# Nanobody substitutions against an ABM domain-containing protein

The target is an ABM domain-containing protein from the Terrabacteria group.

Target sequence: MAIAIIADVPGQTKEGYEQTIRLLGDALKEAHGFIMHFSYPVEGGWHVVEVWESSRDAAEWFARHVHPNLPPDIKPERHVQELHTLIRR

Starting nanobody, numbered sequentially along the chain: QVQLVESGGGSVQAGGSLRLSCAASGRTISSYFMAWFRQAPGKERENVAVITRNGIDTYYAESVKGRFTISRDNAKNTVYLQMNSLKPEDTAVYYCAANWGLFGGGSGLSGYPYWGQGTQVTVSS

Predicted starting complex, target first:
Amino acid sequence: MAIAIIADVPGQTKEGYEQTIRLLGDALKEAHGFIMHFSYPVEGGWHVVEVWESSRDAAEWFARHVHPNLPPDIKPERHVQELHTLIRR
Amino acid sequence: QVQLVESGGGSVQAGGSLRLSCAASGRTISSYFMAWFRQAPGKERENVAVITRNGIDTYYAESVKGRFTISRDNAKNTVYLQMNSLKPEDTAVYYCAANWGLFGGGSGLSGYPYWGQGTQVTVSS
């Protein structure tokens, strides 16, 4: 069942986000179960939304590419939401 | 806290290869994203390559993709840049740099608090 990952990243900047996409963006596009990623700034940080074919696929991506590379004091706040409907172009 | 020293620069004919090394001291590089930047005369310093802490993810500037390879050896506390198929436009001072990780402030110069002194690479036609 498709899911959304909704993440708040306190302290993230535009420059930090852009570095992350330069490093991970190509690998993300090729990740098993990846559907889409979008983001925008919020007060005091960055908000990221991803859509995946399953929570397992999203968790495997995070564990391999993101979690090992987090600075020790950065703790993204992630919520997993099951999707009722997904309409895509 | 981390000190970075580049080596391996020099002069080479177009089409040749060089391998740059960046030896770190003061702290282990296992805590850092490592990067190479370069600055040609009269140009802005530009990011050439980045490697994540665990080495799984890398970034390359479009102008060097397929020709340059960044690697790290955490046991030797050293980062490398293998430069193949060199072109005259690769002529620059090459700098090693380090930052804390994914949320460490970006790919620009302001995102990298630690820098080496640079090593000259000159590619003649």

All structures and effects below are model predictions, untested by experiment.

## Round 1: leucine 102 to glycine

Leu102, in the binder's CDR3 loop, rests against target Thr20, Leu24, Val66 and Asn69, its backbone hydrogen-bonding to Thr20 and Asn69. Changing it to glycine is predicted to improve binding greatly, and this design becomes the current lead.

Gly102 only brushes target Asn69, but binder Phe103 leaves target Leu70 and settles against Thr20, Leu23, Leu24 and Asn69. Removing the leucine apparently lets the larger aromatic ring take over this mostly nonpolar patch.

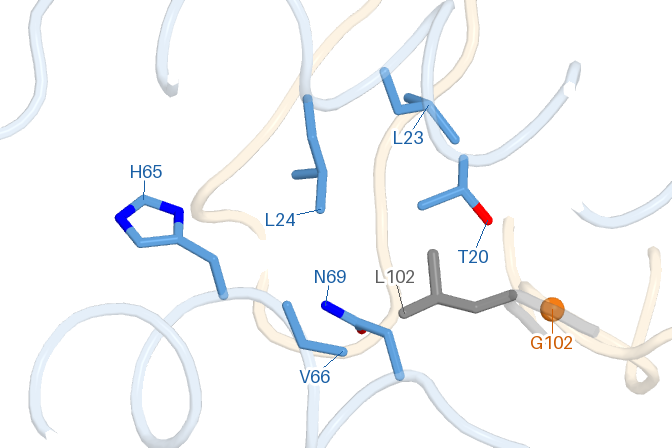
Leucine 102 to glycine near target Thr20, Leu24 and Asn69, with the old side chain gray, the new orange and target residues blue. Throughout, dashed lines are the polar contacts of just the one model drawn; the text goes by what most predictions agree on, which may be fewer bonds.

## Round 2: aspartate 57 to serine, glycine 105 to phenylalanine

Binder Asp57, in CDR2, contacts target Leu24 and hydrogen-bonds to His65; Gly105, in CDR3, grazes target Thr13 and Gly16. The paired substitutions sharply reduce predicted affinity and are dropped.

Ser57 touches target Leu23 but loses the histidine bond. Phe105 reaches target Gly11 and Pro71, while binder Phe103 loses its backbone bond to target Gln12. Added nonpolar contact may not repay the lost hydrogen bonds.

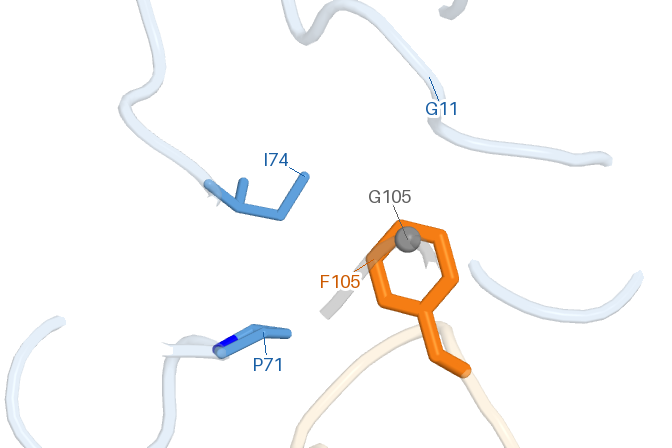
Glycine 105 to phenylalanine near target Gly11 and Pro71, with the old binder overlaid on the new pose.

## Round 3: threonine 52 to serine, aspartate 57 to serine, serine 107 to asparagine

In the binder, CDR2's Thr52 touches target Leu23 and Asn69, Asp57 bonds to target His65, and CDR3's Ser107 has no steady partner. Per the model, these changes probably lower affinity severely, so the current lead stays.

No reliable bound arrangement emerges, leaving the cause uncertain. Trimming two CDR2 contact residues at once could be responsible.

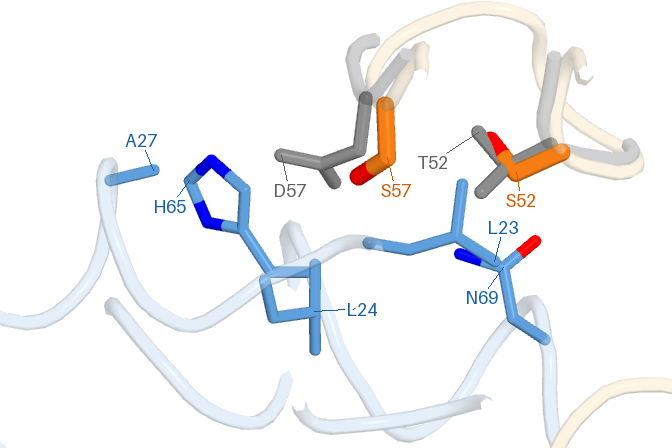
Threonine 52 and aspartate 57, each to serine, near target Leu23, His65 and Asn69.

## Round 4: aspartate 57 to serine, glycine 105 to phenylalanine, serine 107 to aspartate

Binder Asp57 holds target Leu24 and His65, while Gly105 and Ser107 contribute little contact. With all three replaced, the binder is predicted to engage the target far less readily, and the set is discarded.

Phe105 meets target Gln12, Leu70, Pro71 and Ile74, but Ser57 barely reaches the surface and Asp107 finds no stable partner. Ser57 has now appeared in three heavy losses, which suggests that the aspartate matters, though it is never changed alone.

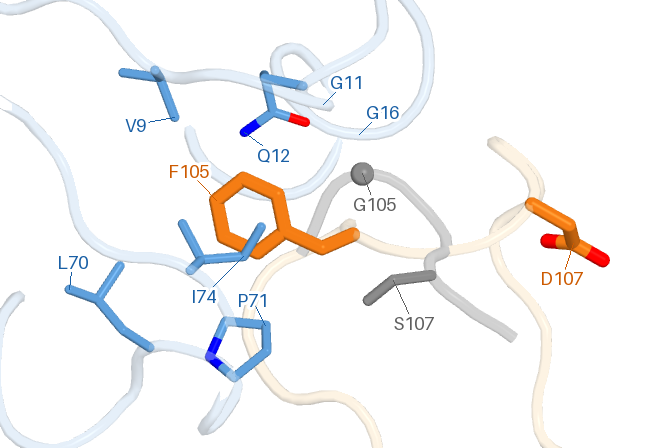
Glycine 105 to phenylalanine and serine 107 to aspartate, with target Gln12, Leu70, Pro71 and Ile74.

## Round 5: arginine 53 to lysine, serine 107 to tyrosine

Binder Arg53, in CDR2, lies against target Asn69 and bonds to it through both backbone and side chain; Ser107 is largely free. The pair is predicted to impair binding and is not kept.

Lys53 retains only the backbone bond. Tyr107 touches target Gln19, but binder Tyr112 stops bonding to that residue. Lysine preserves the charge, yet may be a poor substitute for arginine's broad, hydrogen-donating tip.

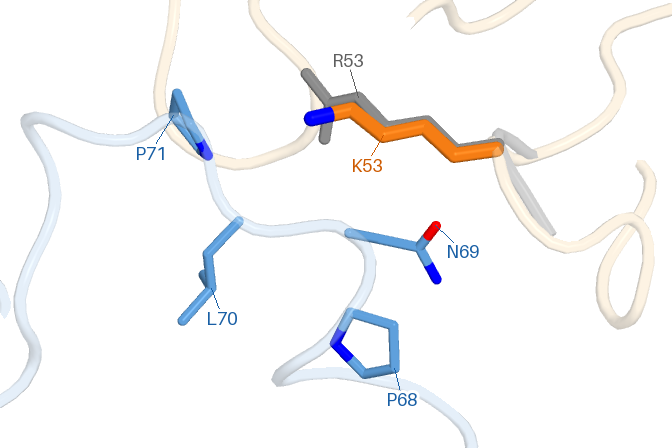
Arginine 53 to lysine beside target Pro68, Asn69 and Leu70.

## Round 6: phenylalanine 103 to leucine, glycine 105 to tyrosine, serine 107 to glycine

Binder Phe103 covers target Thr20, Leu23, Leu24 and Asn69, with backbone bonds to Gln12 and Asn69. Gly105 and Ser107 scarcely engage. These substitutions reduce predicted affinity and are set aside.

Leu103 occupies the same patch without the Gln12 bond. Tyr105 bonds to target Asp73 and Gly107 to Gln19, but binder Arg53, Asn54 and Tyr112 each lose a bond. The reshaped loop seems to unsettle contacts elsewhere.

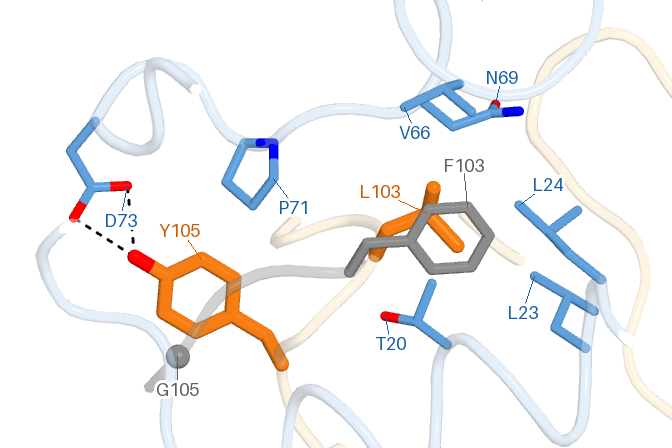
Phenylalanine 103 to leucine and glycine 105 to tyrosine, with target Leu23, Asn69, Pro71 and Asp73.

## Round 7: threonine 58 to valine, tyrosine 59 to phenylalanine, serine 107 to proline

In binder CDR2, Thr58 skims target Leu23 and Tyr59 leans on Arg22 and Leu23; CDR3's Ser107 lacks a steady contact. Per the model, the trio probably leaves affinity about the same, and the current lead stands.

Val58 and Phe59 reproduce the old contacts, suggesting that neither hydroxyl is essential. Pro107 adds contact with target Glu15, Gln19 and Arg22, perhaps offset by binder Arg53 losing a bond to target Asn69.

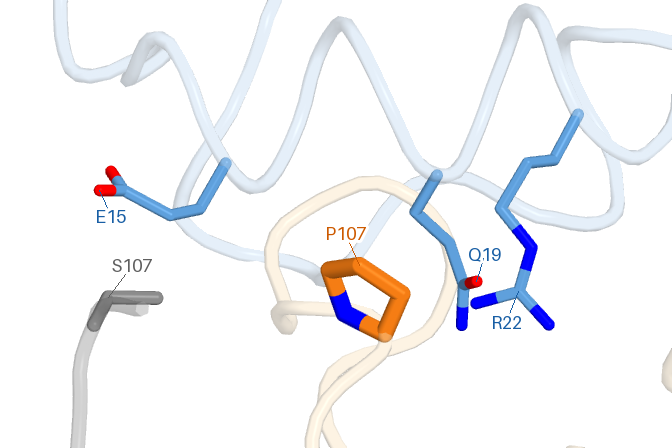
Serine 107 to proline near target Glu15, Gln19 and Arg22, with the old binder overlaid on the new pose.

## Round 8: phenylalanine 103 to leucine

Binder Phe103 fills the patch around target Thr20, Leu23, Leu24 and Asn69. With leucine as the only change, the binder is expected to bind less readily, so phenylalanine stays.

Leu103 touches target Val66 but loses Leu24 and the Gln12 bond, and binder Thr52, Arg53 and Asn54 also shed contacts. Nonpolar character alone seems insufficient; the ring's size and shape probably help seat both loops.

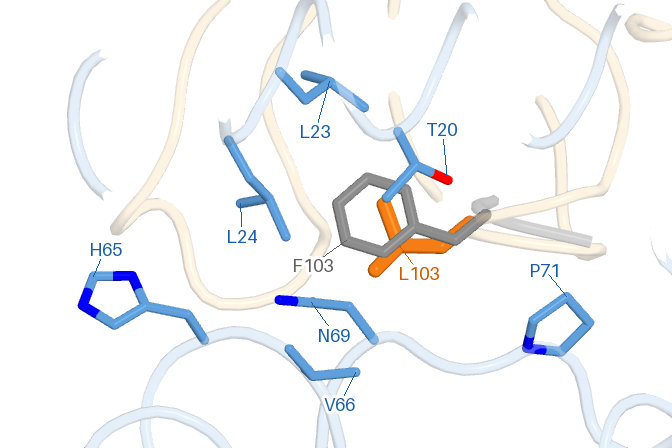
Phenylalanine 103 to leucine among target Thr20, Leu23, Leu24, Val66 and Asn69.

## Round 9: isoleucine 56 to leucine, glycine 101 to arginine, serine 110 to arginine

Binder Ile56, in CDR2, contacts target Arg64. In CDR3, Gly101 grazes target Pro71 and Ser110 has no steady partner. Together the changes are predicted to improve binding, and all three enter the current lead.

Leu56 reaches target His65 as well as Arg64. Arg101 lies along target Pro71 and forms a salt bridge with Asp73, while Arg110 stays unengaged. The charge pair and broader leucine contact are plausible contributors, but neither is isolated.

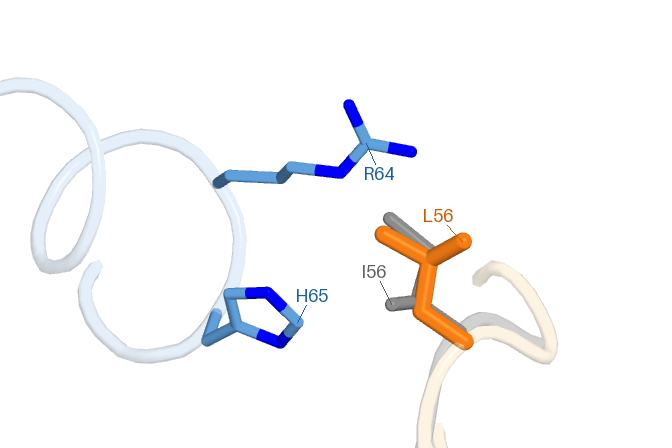
Isoleucine 56 to leucine beside target Arg64 and His65.

## Round 10: threonine 52 to valine, phenylalanine 103 to asparagine

Binder Thr52 touches target Leu23 and Asn69, while Phe103 spans target Gln19, Thr20, Leu23, Leu24, Val66 and Asn69. The substitutions greatly reduce modelled affinity and are rejected.

Val52 keeps the threonine's contacts, but Asn103 retains only target Thr20 and loses both backbone bonds. A small polar side chain probably leaves the nonpolar patch poorly covered.

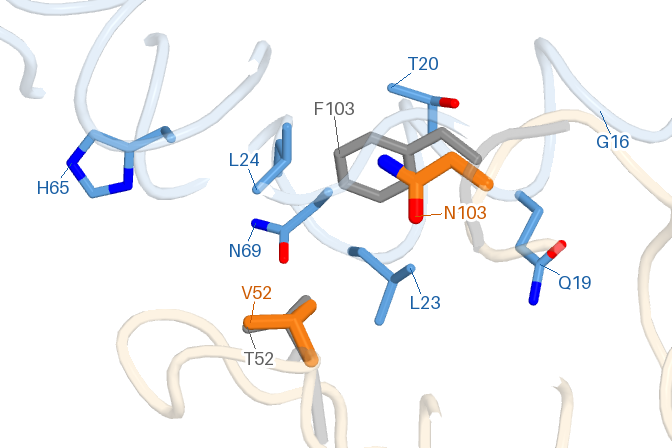
Threonine 52 to valine and phenylalanine 103 to asparagine, with target Thr20, Leu23 and Asn69.

## Round 11: threonine 52 to isoleucine, arginine 53 to glutamine

Binder Thr52 meets target Leu23 and Asn69, and Arg53 now hydrogen-bonds to target Pro68, Asn69 and Leu70. Per the model, this pair probably lowers affinity substantially; the current lead is unchanged.

Ile52 keeps the same partners. Gln53 still touches target Asn69 but makes none of the hydrogen bonds, so a loosened hold on that loop is the likelier cause.

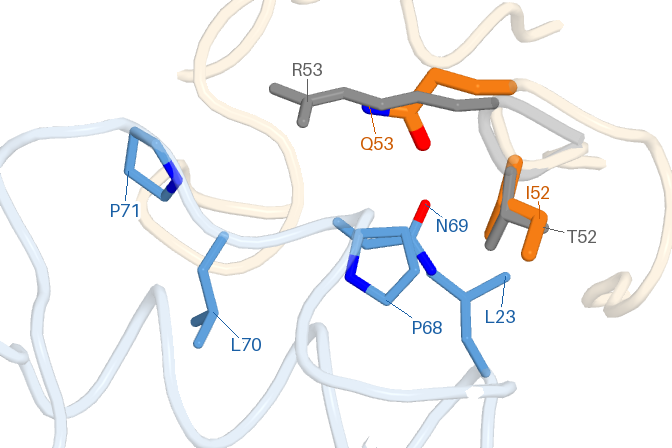
Threonine 52 to isoleucine and arginine 53 to glutamine near target Leu23, Pro68, Asn69 and Leu70.

## Round 12: phenylalanine 33 to tryptophan, arginine 53 to serine

Binder Phe33, in CDR1, sits against target Leu23 and Asn69, and Arg53 grips the target loop from Pro68 to Leu70. With both exchanged, the binder is predicted to bind much less readily, and neither change is kept.

Trp33 adds contact with target Gln19 and a bond to Asn69, but Ser53 hardly reaches the loop. Losing arginine's bonds probably outweighs these additions, though the bulkier ring may also cost something.

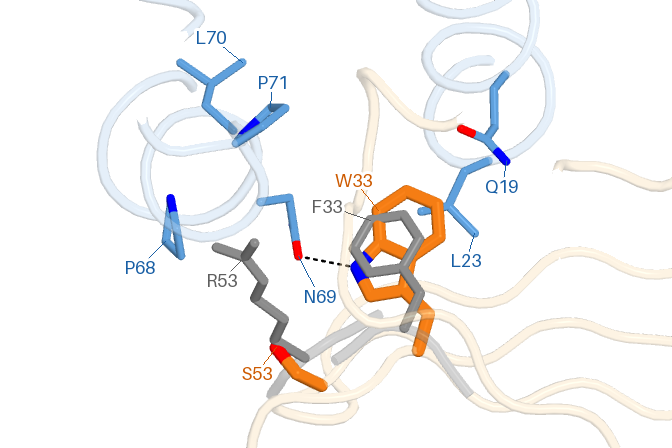
Phenylalanine 33 to tryptophan and arginine 53 to serine near target Gln19, Leu23 and Asn69.

## Round 13: asparagine 54 to glutamate, leucine 109 to glutamate

Binder Asn54, in CDR2, only brushes target Arg64, and CDR3's Leu109 has no steady contact. The two glutamates are expected to improve binding, and both join the current lead.

Glu54 grazes target Pro68 and Glu109 remains unengaged, so direct contacts do not explain the gain.

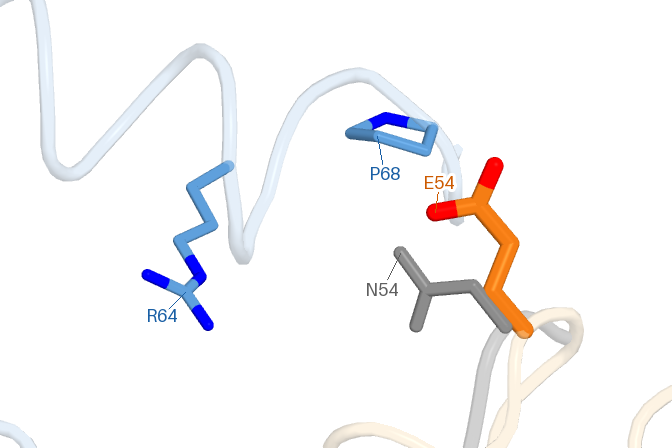
Asparagine 54 to glutamate near target Arg64 and Pro68.

## Round 14: tyrosine 59 to phenylalanine, glycine 102 to alanine

Binder Tyr59 rests on target Arg22 and Leu23, while Gly102 skims target Gln19 and Asn69. The substitutions are roughly neutral for predicted affinity and are not adopted.

Both new residues keep the same partners. The ring at 59 again seems to matter more than its hydroxyl, and position 102 apparently has room for a methyl group.

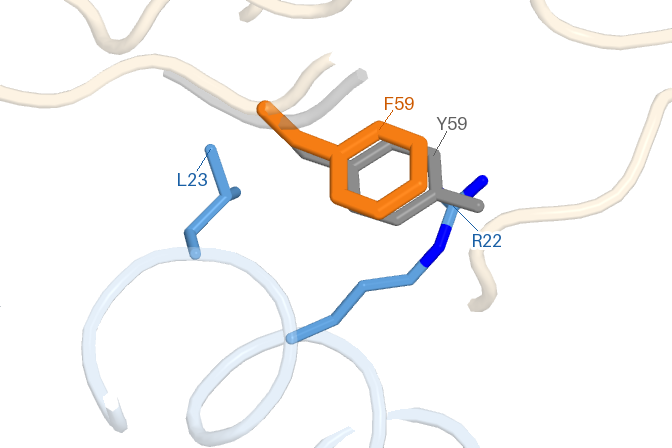
Tyrosine 59 to phenylalanine against target Arg22 and Leu23.

## Round 15: phenylalanine 33 to glutamine

Binder Phe33 contacts target Leu23 and Asn69. Per the model, glutamine here probably lowers affinity sharply, so phenylalanine remains.

Gln33 makes only glancing contact with target Gln19 and Leu23, and binder Tyr59 also slips off Leu23. New hydrogen bonds elsewhere do not compensate. This single change suggests that the target leucine needs a broad nonpolar partner here.

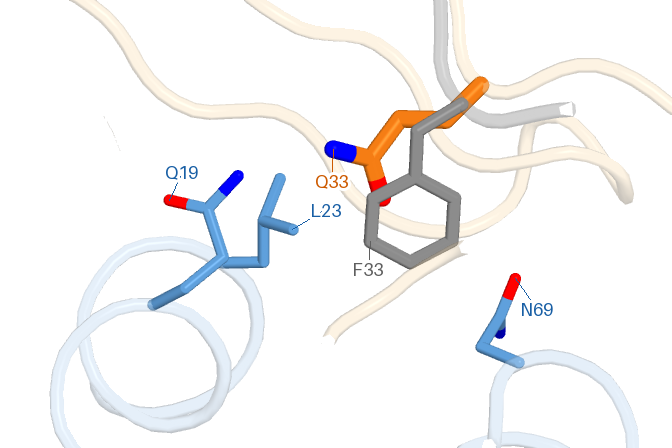
Phenylalanine 33 to glutamine near target Gln19, Leu23 and Asn69.

## Round 16: glycine 105 to serine, serine 107 to glutamate

Binder Gly105 skims target Glu15, Gly16 and Gln19, and Ser107 skims Gln19 and Arg22. With both replaced, the binder is expected to bind far less readily, and the pair is dropped.

Ser105 bonds to target Gln19. Glu107 forms a salt bridge with target Arg22 but also approaches the like-charged Glu18. Binder Asn47 loses its bond to target Arg22, and Phe103 its bond to Gln12. Repulsion and a displaced loop may outweigh the new bonds.

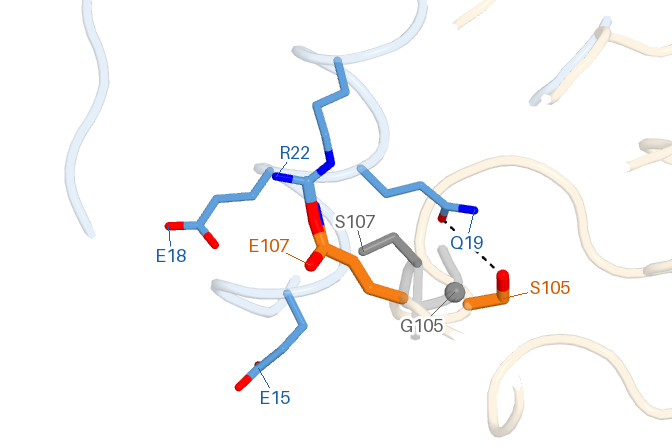
Glycine 105 to serine and serine 107 to glutamate near target Glu18, Gln19 and Arg22.

## Round 17: leucine 56 to valine, aspartate 57 to phenylalanine, glycine 104 to aspartate

Binder Leu56 contacts target Arg64 and His65, Asp57 touches Leu24 and bonds to His65, and CDR3's Gly104 grazes Gln12, Gly16, Pro71 and Ile74. The combination is predicted to impair binding severely and is discarded.

Val56 barely reaches the target. Phe57 spreads over target Leu23, Leu24, Ala27 and His65 without the hydrogen bond, and Asp104 puts a charge against nonpolar Pro71 and Ile74. Any of these could contribute.

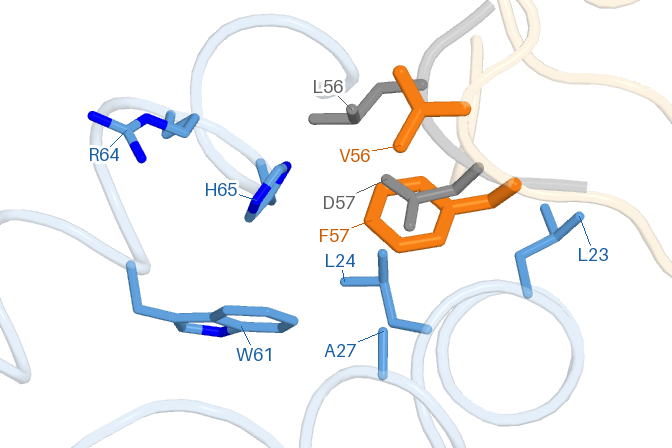
Leucine 56 to valine and aspartate 57 to phenylalanine near target Leu24, Arg64 and His65.

## Round 18: tyrosine 59 to lysine, phenylalanine 103 to methionine

Binder Tyr59 covers target Arg22 and Leu23, and Phe103 fills the patch between Thr20 and Asn69. These substitutions strongly reduce computed affinity and are not retained.

Lys59 trades its predecessor's contacts for a salt bridge with target Asp26, and binder Val50 also leaves target Leu23. Met103 covers the patch but loses the Gln12 bond. Flexible chains seem to be poor replacements for these two rings.

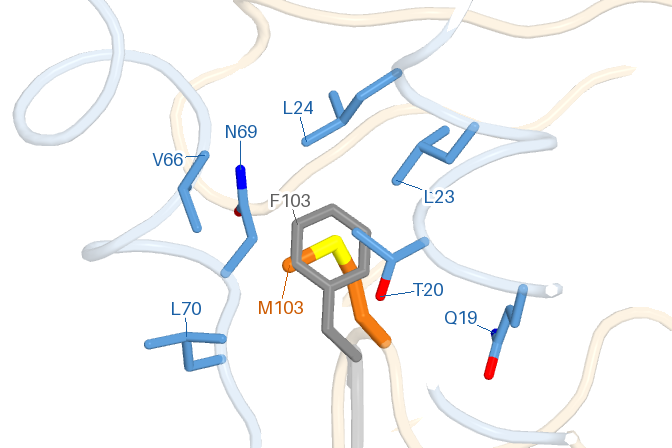
Phenylalanine 103 to methionine among target Thr20, Leu23, Leu24, Val66 and Asn69.

## Round 19: phenylalanine 103 to glutamate, glycine 106 to glutamine, serine 107 to aspartate

Binder Phe103 occupies the nonpolar patch, while Gly106 brushes target Glu15 and Gln19, and Ser107 brushes Gln19 and Arg22. Per the model, the three changes probably lower affinity drastically, and the current lead holds.

No dependable complex is predicted, so new contacts cannot be assigned. Placing a charge where the ring met the target's leucines is a plausible cause.

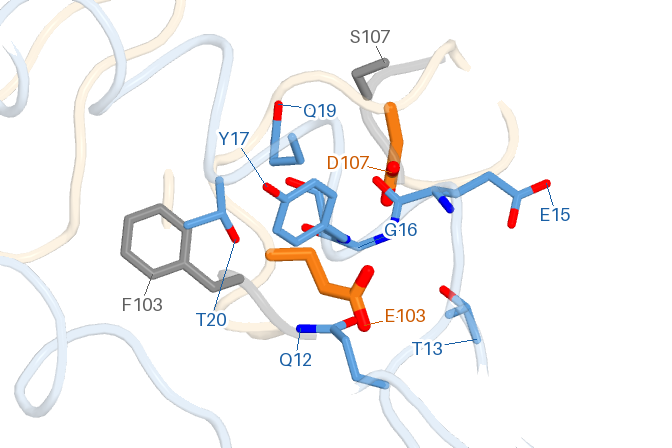
Phenylalanine 103 to glutamate and serine 107 to aspartate near target Glu15, Gln19 and Thr20, with the variant overlaid on the earlier pose.

## The resulting design

The best design is the one from round 13, carrying Glu54, Leu56, Arg101, Gly102, Glu109 and Arg110. It is predicted to bind far better than the starting nanobody, with a confidently modelled interface.

Final sequence: QVQLVESGGGSVQAGGSLRLSCAASGRTISSYFMAWFRQAPGKERENVAVITREGLDTYYAESVKGRFTISRDNAKNTVYLQMNSLKPEDTAVYYCAANWRGFGGGSGERGYPYWGQGTQVTVSS

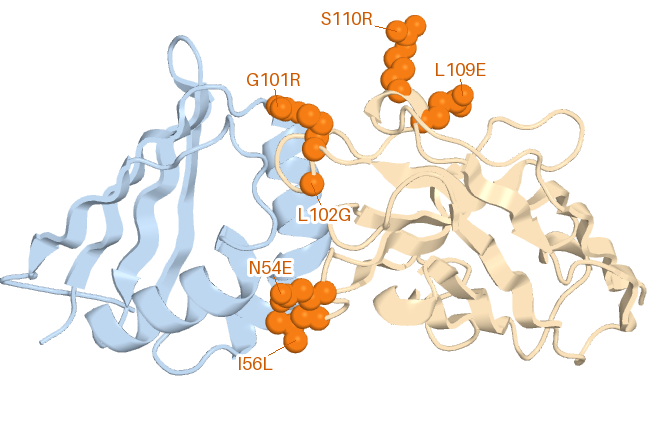
The final complex, with the target pale blue, the binder pale orange and side chains that differ from the start as orange spheres.

## What this target wants from a binder

The predictions favor nonpolar cover for the target helix around Thr20, Leu23 and Leu24. Binder Phe103 is central, with a small glycine or alanine at 102 apparently giving it room. Phe33, Val50, Thr52 and an aromatic ring at 59, tyrosine or phenylalanine, surround target Leu23.

Around that core, they favor specific partners. Binder Arg53 bonds to the backbone of the target's Pro68 to Leu70 loop, Asp57 to target His65, and framework Asn47 to target Arg22. Leu56 against target Arg64 and His65, and Arg101 paired with target Asp73, also belong to the favored design, though their separate worth is unknown. The surface glutamates at binder 54 and 109 are predicted to help as a pair, for reasons the contacts do not reveal.

The predictions disfavor leucine at binder 103 and glutamine at 33, each tested alone. Every combination that replaces Phe103, Arg53 or Asp57, or adds a side chain at glycines 104 to 106, also fares worse. Extra contacts at the rim are best avoided when they come at the expense of the aromatic core or the existing hydrogen bonds.